# Interface edits in a minibinder for a BadM/Rrf2 family regulator

The target was a BadM/Rrf2 family transcriptional regulator from Nostocales.

Target sequence: MELSHKFEYALVAMLEIAKSYKSREPRQIKEIAEIQNIPVRYLDQLLGILRSGGLIKSIRGAKGGYILARKPENISVLDVYRCIERLDDVVSVFDTKIKSPNVAQEIWQEATDAAQSVLQKYTLFDLCEKLAVRKQMELMYYI

Starting binder sequence: GRPSLEELREMREALTRALRFLRLVIILLASDGDGDEDTREALRKMVKFYKEAKEFLEEVEEEIEEREAEEERRKKEQ

Structure prediction before any mutation:
């Protein structure tokens, strides 16, 4: 099991849960795992993190599962990323750990600032409406 | 100055994580079928950053290989 695919698994899981938002039907972990080909034990860990981060809620009982904590229009891709990954580790990589040429620092700061703006721009609603994005995320998993 | 081998390895790890992050952003922008000119410009910019960072990572990896080979020779000579 590749922990390096953590964000990709989390994002596609969130998208599956988002598809049921209008119906308010909880999505079961087994269903999500089968659809997205995610090991159930790993998905359970990710859903725990996403719940702790306030992005989903668990519903108890035989018809239980997971639902979004808020509208998909109000959950950005950056929200999911921050919940799963240490964004500060990427943004400040040259500021604290590497005493390297200032040019490299400036390039990375500019790149990560622009990248955060992009991740903030797109929401789960946008991704659900743009099916091509979902397919591209699946391809990224296998590359 | 010349970074240490340990600093180079930290740079490699950091660059690898950053490239993965940029790749995710590129995929999102490339998949936006309704993208306007601002979206297309952002995509071109991110691809440029990705390529520049990848070239830098290749340089770091080459330097690491050279330093590891040098260190191995020193161990055999001692």
């Amino acid at each position: 099991m590749e922990l390096s695919h953590k964000f990709e698994y989390a994002l596609v899981a969130m998208l599956e849960i988002a598809k049921s938002y209008k119906s308010r039907e909880p999505r079961q972990i087994k269903e999500i795992a089968e659809i997205q080909n995610i090991p159930v034990r790993y998905l359970d860990q990710l859903l725990g993190i996403l719940r702790s981060g306030g992005l989903i809620k668990s519903i108890r009982g035989a018809k239980g599962g997971y639902i979004l904590a808020r509208k998909p229009e109000n959950i950005s891709v950056l929200d999911v990323y921050r919940c799963i990954e240490r964004l500060d580790d990427v943004v400040s990589v040259f500021d604290t750990k590497i005493k390297s040429p200032n040019v490299a620092q400036e390039i990375w700061q500019e790149a990560t600032d622009a990248a955060q703006s992009v991740l903030q721009k797109y929401t789960l609603f946008d991704l659900c409406e743009k099916l091509a994005v979902r397919k591209q995320m699946e391809l990224m998993y296998y590359i | 100055g010349r970074p240490s081998l340990e600093e180079l390895r930290e740079m490699r790890e950091a660059l690898t994580r950053a490239l993965r992050f940029l790749r995710l952003v590129i995929i999102l922008l490339a998949s936006d079928g309704d993208g306007d000119e601002d979206t297309r410009e952002a995509l071109r910019k991110m691809v440029k950053f990705y390529k520049e960072a990848k070239e830098f990572l290749e340089e770091v990896e080459e330097e690491i290989e050279e330093r590891e080979a040098e260190e191995e020779r020193r161990k055999k000579e001692q």

All structures and outcomes described here were predicted by a model, and none was measured.

## The first helix and its surroundings

The first mutant, with tyrosine in place of the binder's Arg23, alanine in place of Leu24 and arginine in place of Ser31, was far less likely to bind, by the model, and was discarded. Leu24 had rested against target Phe7, Glu8 and Tyr81, and Ser31 against target Val133 and Gln136. The mutant could not be placed reliably, leaving the cause unresolved.

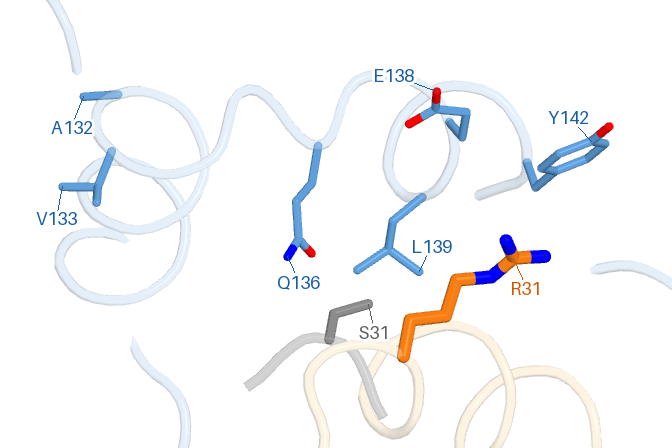
Arginine (orange) in place of binder Ser31 (gray), with target Val133 and Gln136 in blue. Each close-up shows one of several predicted models, with close polar atoms joined by dashes; some don't hold up in repeat predictions, and the text doesn't count them.

Leucine in place of Phe21 was predicted to stabilize the complex and gave a new running best. The ring had touched target Tyr81, Leu87, Val90, Ala115 and Leu119, whereas leucine kept Tyr81 and Val90. Binder Asp32 gained a salt bridge to target Lys121. The smaller side chain may have let the helix settle more comfortably.

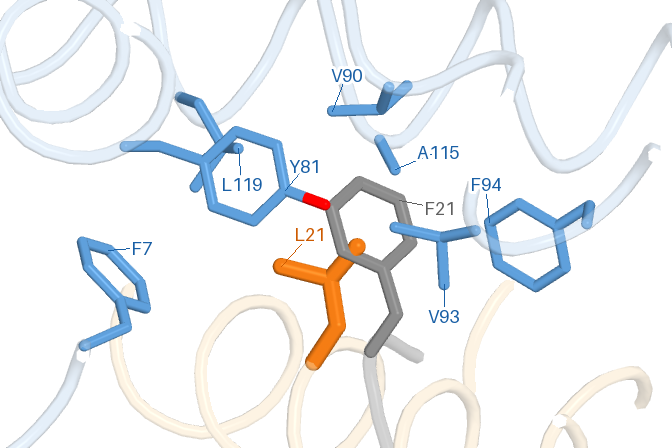
Leucine in place of binder Phe21, with target Tyr81 and Val90.

Computed binding went up with aspartate in place of Arg20, glutamine in place of Ala42 and methionine in place of Phe56, all carried forward. The binder shifted, and position 20 gave up its polar bonds to target Glu2 and Ser4. Gln42 hydrogen-bonded to target Lys121 and Met56 met target Trp108, possibly outweighing that loss.

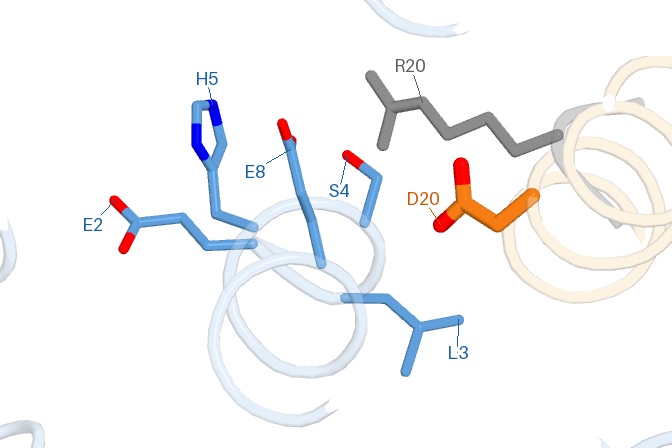
Aspartate in place of binder Arg20, with target Glu2 and Ser4.

A mutant with aspartate in place of Glu10, phenylalanine in place of Leu24 and glutamate in place of both Ser31 and Asp32 was expected to be a weaker binder and was dropped. Phe24 reached target Leu11 and Met140, but binder Leu28 left target Val77, and binder Thr39 lost its hydrogen bond to target Lys121. No single edit could be blamed.

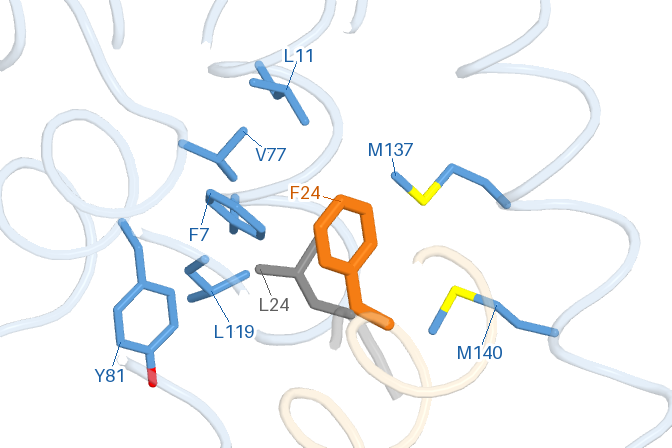
Phenylalanine in place of binder Leu24, with target Phe7, Leu11 and Met140.

## The nonpolar faces of both helices

Methionine in place of Glu52 left computed binding essentially unchanged and was not kept. It lay more closely against target Ile107 than glutamate had, apparently too little to matter alone.

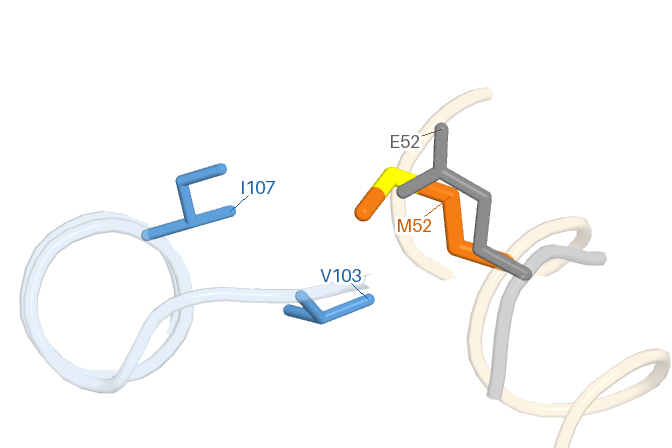
Methionine in place of binder Glu52, with target Val103 and Ile107.

Phenylalanine in place of Leu22, with tyrosine in place of Phe49, was predicted to stabilize the complex, and both were retained. Phe22 kept leucine's contact with target Trp108 and added Ala111 and Ala115, whose small side chains plausibly left room for a ring. Tyr49 stayed on target Ala111 but left Ile107 and Glu110.

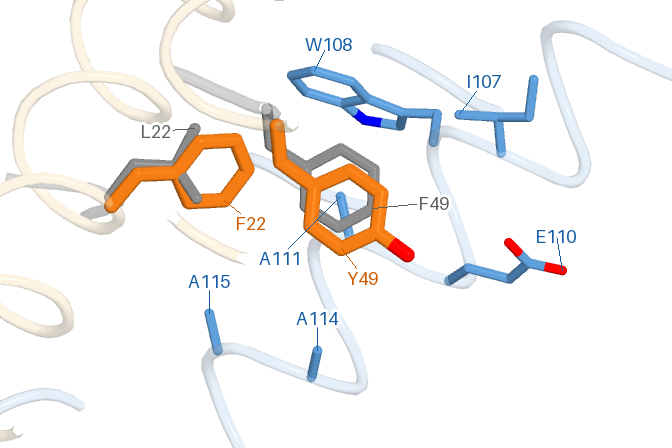
Phenylalanine and tyrosine in place of binder Leu22 and Phe49, with target Trp108, Ala111 and Ala115.

With leucine in place of Met11, phenylalanine in place of Leu24, methionine in place of Glu52 and tyrosine in place of Met56, the design was expected to be a stronger binder and became the running best. Binder Leu11 added target Phe94, Met52 met target Ile107, and Tyr56 met target Trp108. Phe24 exchanged target Tyr81 for target Leu11, Val77 and Met137. Broader nonpolar burial may explain the gain, although Phe24 and Met52 had each appeared earlier in mutants that did not improve.

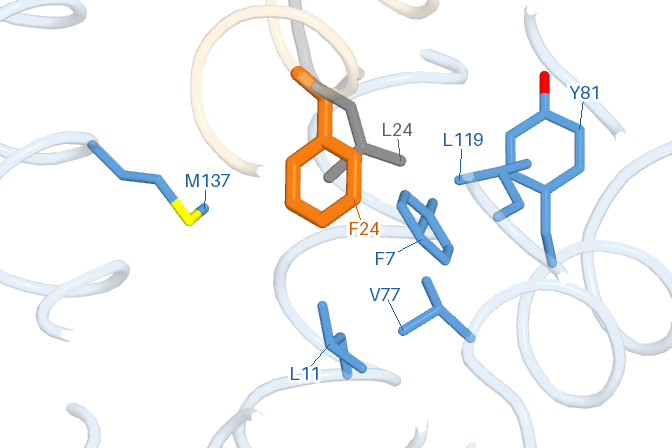
Phenylalanine in place of binder Leu24, with target Leu11, Val77 and Met137.

Serine in place of Ala14 and lysine in place of Met52 made little difference to computed binding, and neither was adopted. Position 14 stayed at the margin of the interface. Lys52 drew back from target Ile107, perhaps offset by a new hydrogen bond from binder Tyr56 to target Ser100.

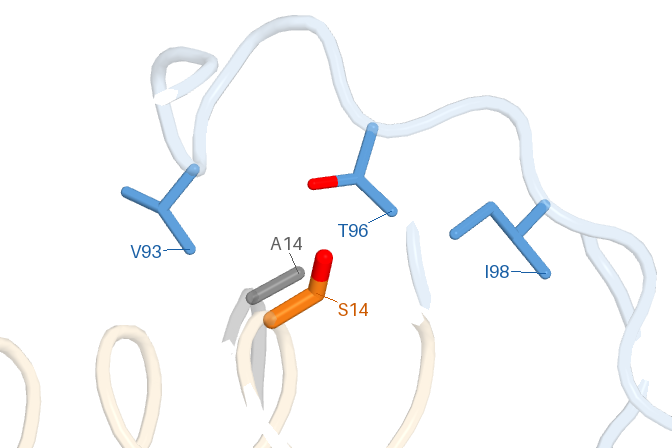
Serine in place of binder Ala14, with target Val93 and Thr96.

The mutant with leucine in place of Glu7, alanine in place of Ser31 and phenylalanine in place of Tyr49 was about as likely to bind, by the model, and was set aside. Leu7 settled on target Lys97 and Ile98, Ala31 on target Gln136, and Phe49 added target Ala114. Extra contact here brought no evident benefit.

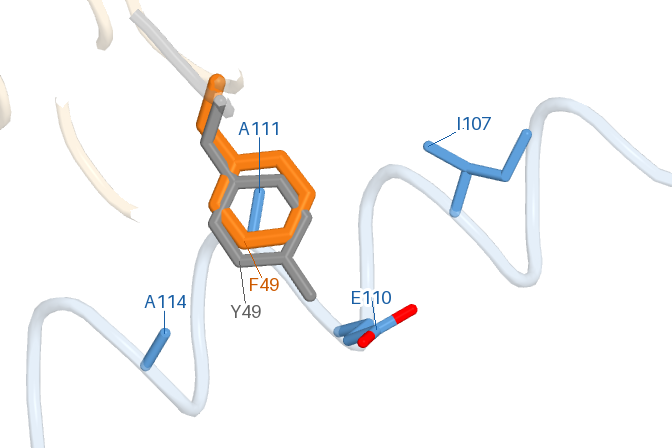
Phenylalanine in place of binder Tyr49, with target Glu110, Ala111 and Ala114.

Tyrosine in place of both Ala14 and Phe24, with serine in place of Met46, was predicted to destabilize the complex and was rejected. Tyr14 lay against target Val90 and Val93, but position 24 retained only target Phe7, and position 46 lost target Ala114 and Ala115. A hydroxyl may have suited the greasy site around position 24 poorly, while serine probably lacked methionine's reach.

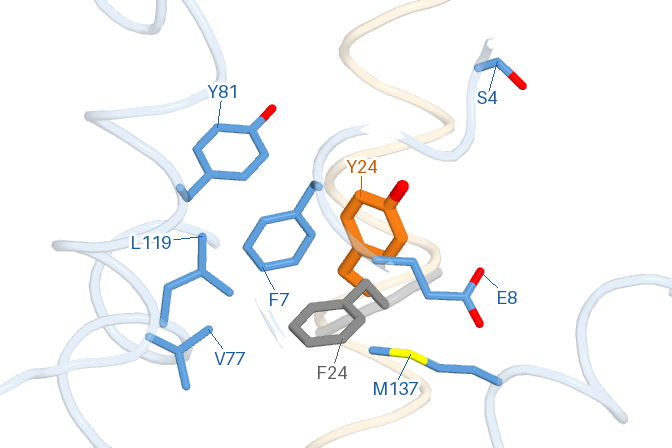
Tyrosine in place of binder Phe24, with target Phe7, Val77 and Leu119.

## The first helix and the loop by target Tyr122

Computed binding went down with alanine in place of Leu28, so leucine stayed. Both touched target Tyr122, but alanine presumably covered less of its ring.

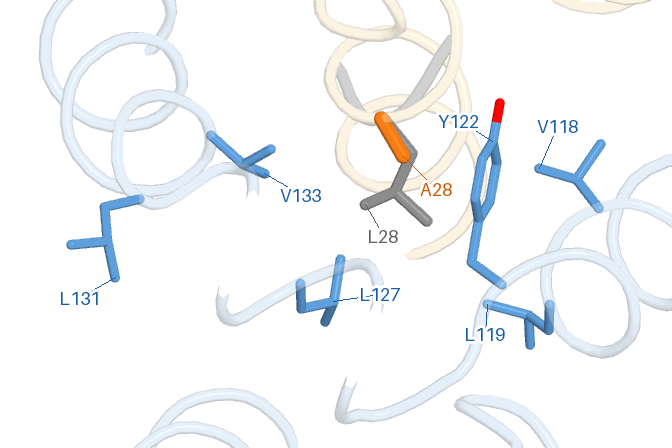
Alanine in place of binder Leu28, with target Tyr122 and Leu127.

A mutant combining phenylalanine in place of Asp20, proline in place of Leu28, glutamate in place of Ser31 and glycine in place of Lys75 was expected to be a much weaker binder and was discarded. Phe20 reached target Phe7 and Glu31 paired with target Arg134, but the binder moved, its Phe24 and Ile27 losing target Met137 and Met140, respectively. Proline, which cannot donate a backbone hydrogen bond, may have distorted the helix.

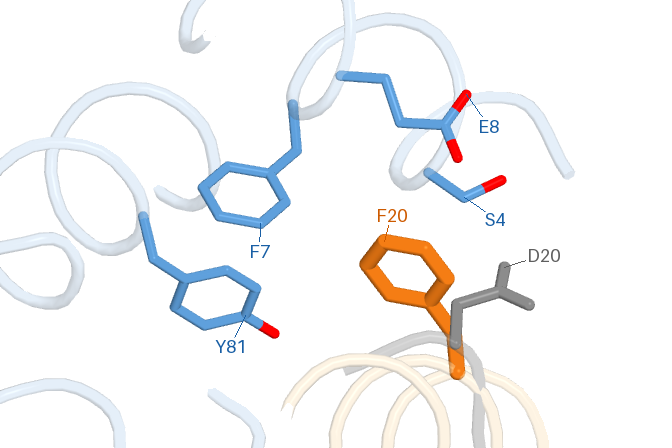
Phenylalanine in place of binder Asp20, with target Ser4 and Phe7.

Isoleucine in place of binder Leu11, threonine in place of Leu28 and lysine in place of Leu29 made binding far less likely, by the model, and were dropped. The leucines had covered target Phe94, Ile98, Val118 and Tyr122. No dependable arrangement emerged for the mutant, possibly because polar side chains matched this surface badly.

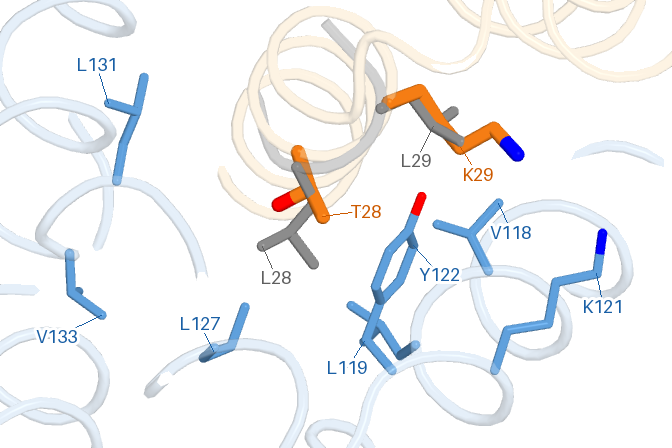
Threonine and lysine in place of binder Leu28 and Leu29, with target Val118 and Tyr122.

Phenylalanine in place of Leu21, with tyrosine in place of Asp32, was predicted to destabilize the complex greatly, and the running best stood. Phe21 added target Val93 and Phe94, but the binder shifted and position 32 lost its hydrogen bond to target Tyr122. Crowding at 21 and the lost loop anchor could both have contributed.

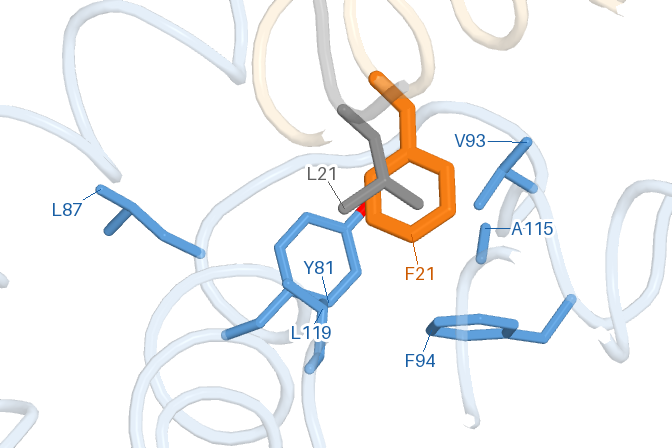
Phenylalanine in place of binder Leu21, with target Tyr81, Val93 and Phe94.

Computed binding held roughly level with tryptophan in place of both Glu10 and Ile27, tyrosine in place of Leu28 and methionine in place of Ala53; none was kept. In the repositioned binder, Trp10 met target Lys97, Tyr28 added target Leu127 and Lys130, and Met53 added target Ile107. Position 27 left target Gln136 and Met140, so gains and losses may have cancelled.

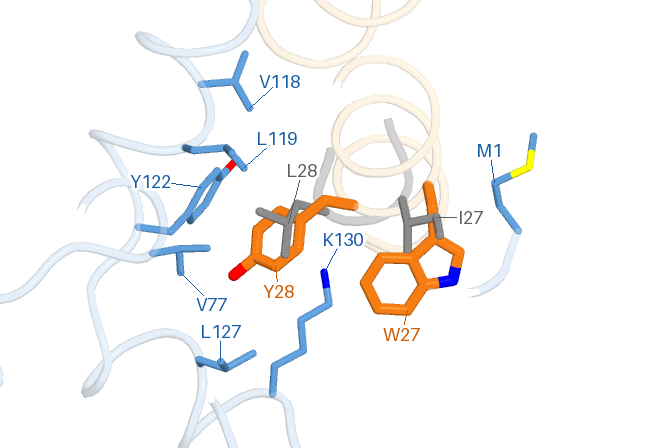
Tryptophan and tyrosine in place of binder Ile27 and Leu28, with target Met1, Tyr122 and Leu127.

With histidine in place of Leu28, computed binding went down sharply, and the edit was rejected. Histidine still touched target Tyr122, but binder Asp32 no longer lay against that ring, and binder Gln42 lost its hydrogen bond to target Lys121. The polar imidazole may have unsettled its neighbors.

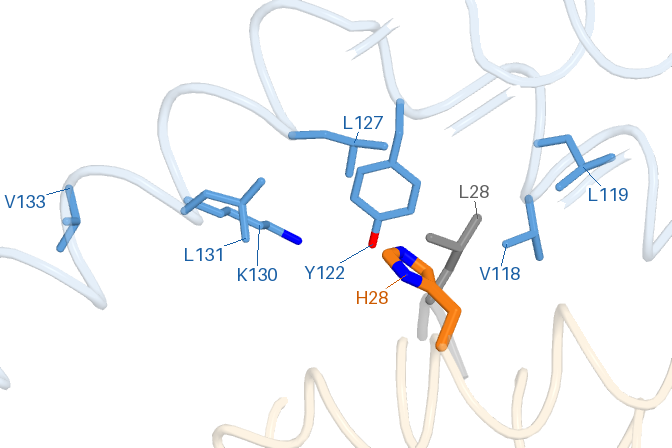
Histidine in place of binder Leu28, with target Val118 and Tyr122.

## The patch at target Phe94 and Trp108

The mutant with threonine in place of Leu15, leucine in place of Ala18 and serine in place of Arg23 was expected to be a stronger binder and became the running best. Alanine had only grazed target Val90 and Phe94, whereas leucine engaged both and Trp108, plausibly filling a hollow. Thr15 eased off target Phe94, Ser23 made no lasting contact, and binder Asp32 gained a salt bridge to target Lys130. The edits' contributions were not separated.

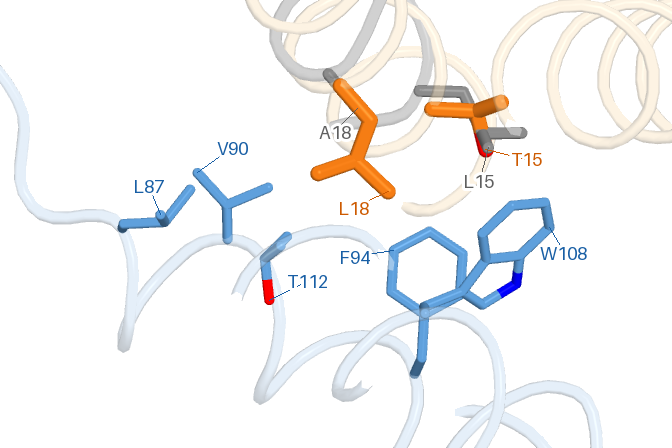
Threonine and leucine in place of binder Leu15 and Ala18, with target Val90, Phe94 and Trp108.

Isoleucine in place of Leu18, with tyrosine in place of Leu28, was predicted to destabilize the complex severely and was not kept. Ile18 added target Thr112 and Tyr28 added target Leu127, while binder Asp32 lost its packing against target Tyr122 and binder Thr39 its hydrogen bond to target Lys121. Tyr28 had been tolerated in another combination, and the contacts did not fully explain the fall.

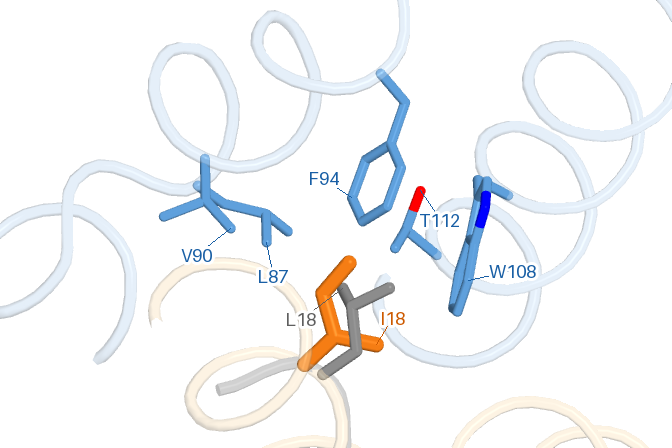
Isoleucine in place of binder Leu18, with target Phe94, Trp108 and Thr112.

## The interface as a whole

The best design overall was the mutant that introduced Thr15, Leu18 and Ser23. Its interface was modelled with confidence, and it was expected to be a far stronger binder than the starting design.

Final binder sequence: GRPSLEELRELREATTRLLDLFSFVIILLASDGDGDEDTREQLRKMVKYYKMAKEYLEEVEEEIEEREAEEERRKKEQ

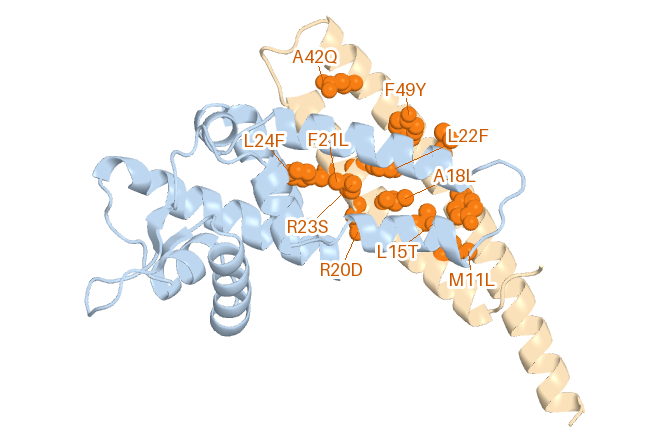
The final complex, with the target pale blue, the binder pale orange and side chains changed from the start as orange spheres.

The predictions favored a nonpolar binder face with side chains sized to each site. Single edits supported leucine over phenylalanine at position 21, against target Tyr81, and leucine over alanine or histidine at 28, against target Tyr122. Combined edits supported leucine at 11 and 18 beside target Phe94, phenylalanine at 22 over target Ala111 and Ala115, phenylalanine at 24 among target Phe7, Val77 and Leu119, and methionine at 52 and tyrosine at 56 around target Trp108. The favored design also held polar anchors, from binder Asp32 to target Tyr122 and Lys130 and from binder Thr39 and Gln42 to target Lys121.

On the less direct evidence of combined edits, the predictions argued against proline or threonine at binder position 28, lysine at 29, alanine or tyrosine at 24, tyrosine at 32, serine at 46 and isoleucine at 18. They did not reward added contact that came at the expense of the anchors around target Lys121 and Tyr122.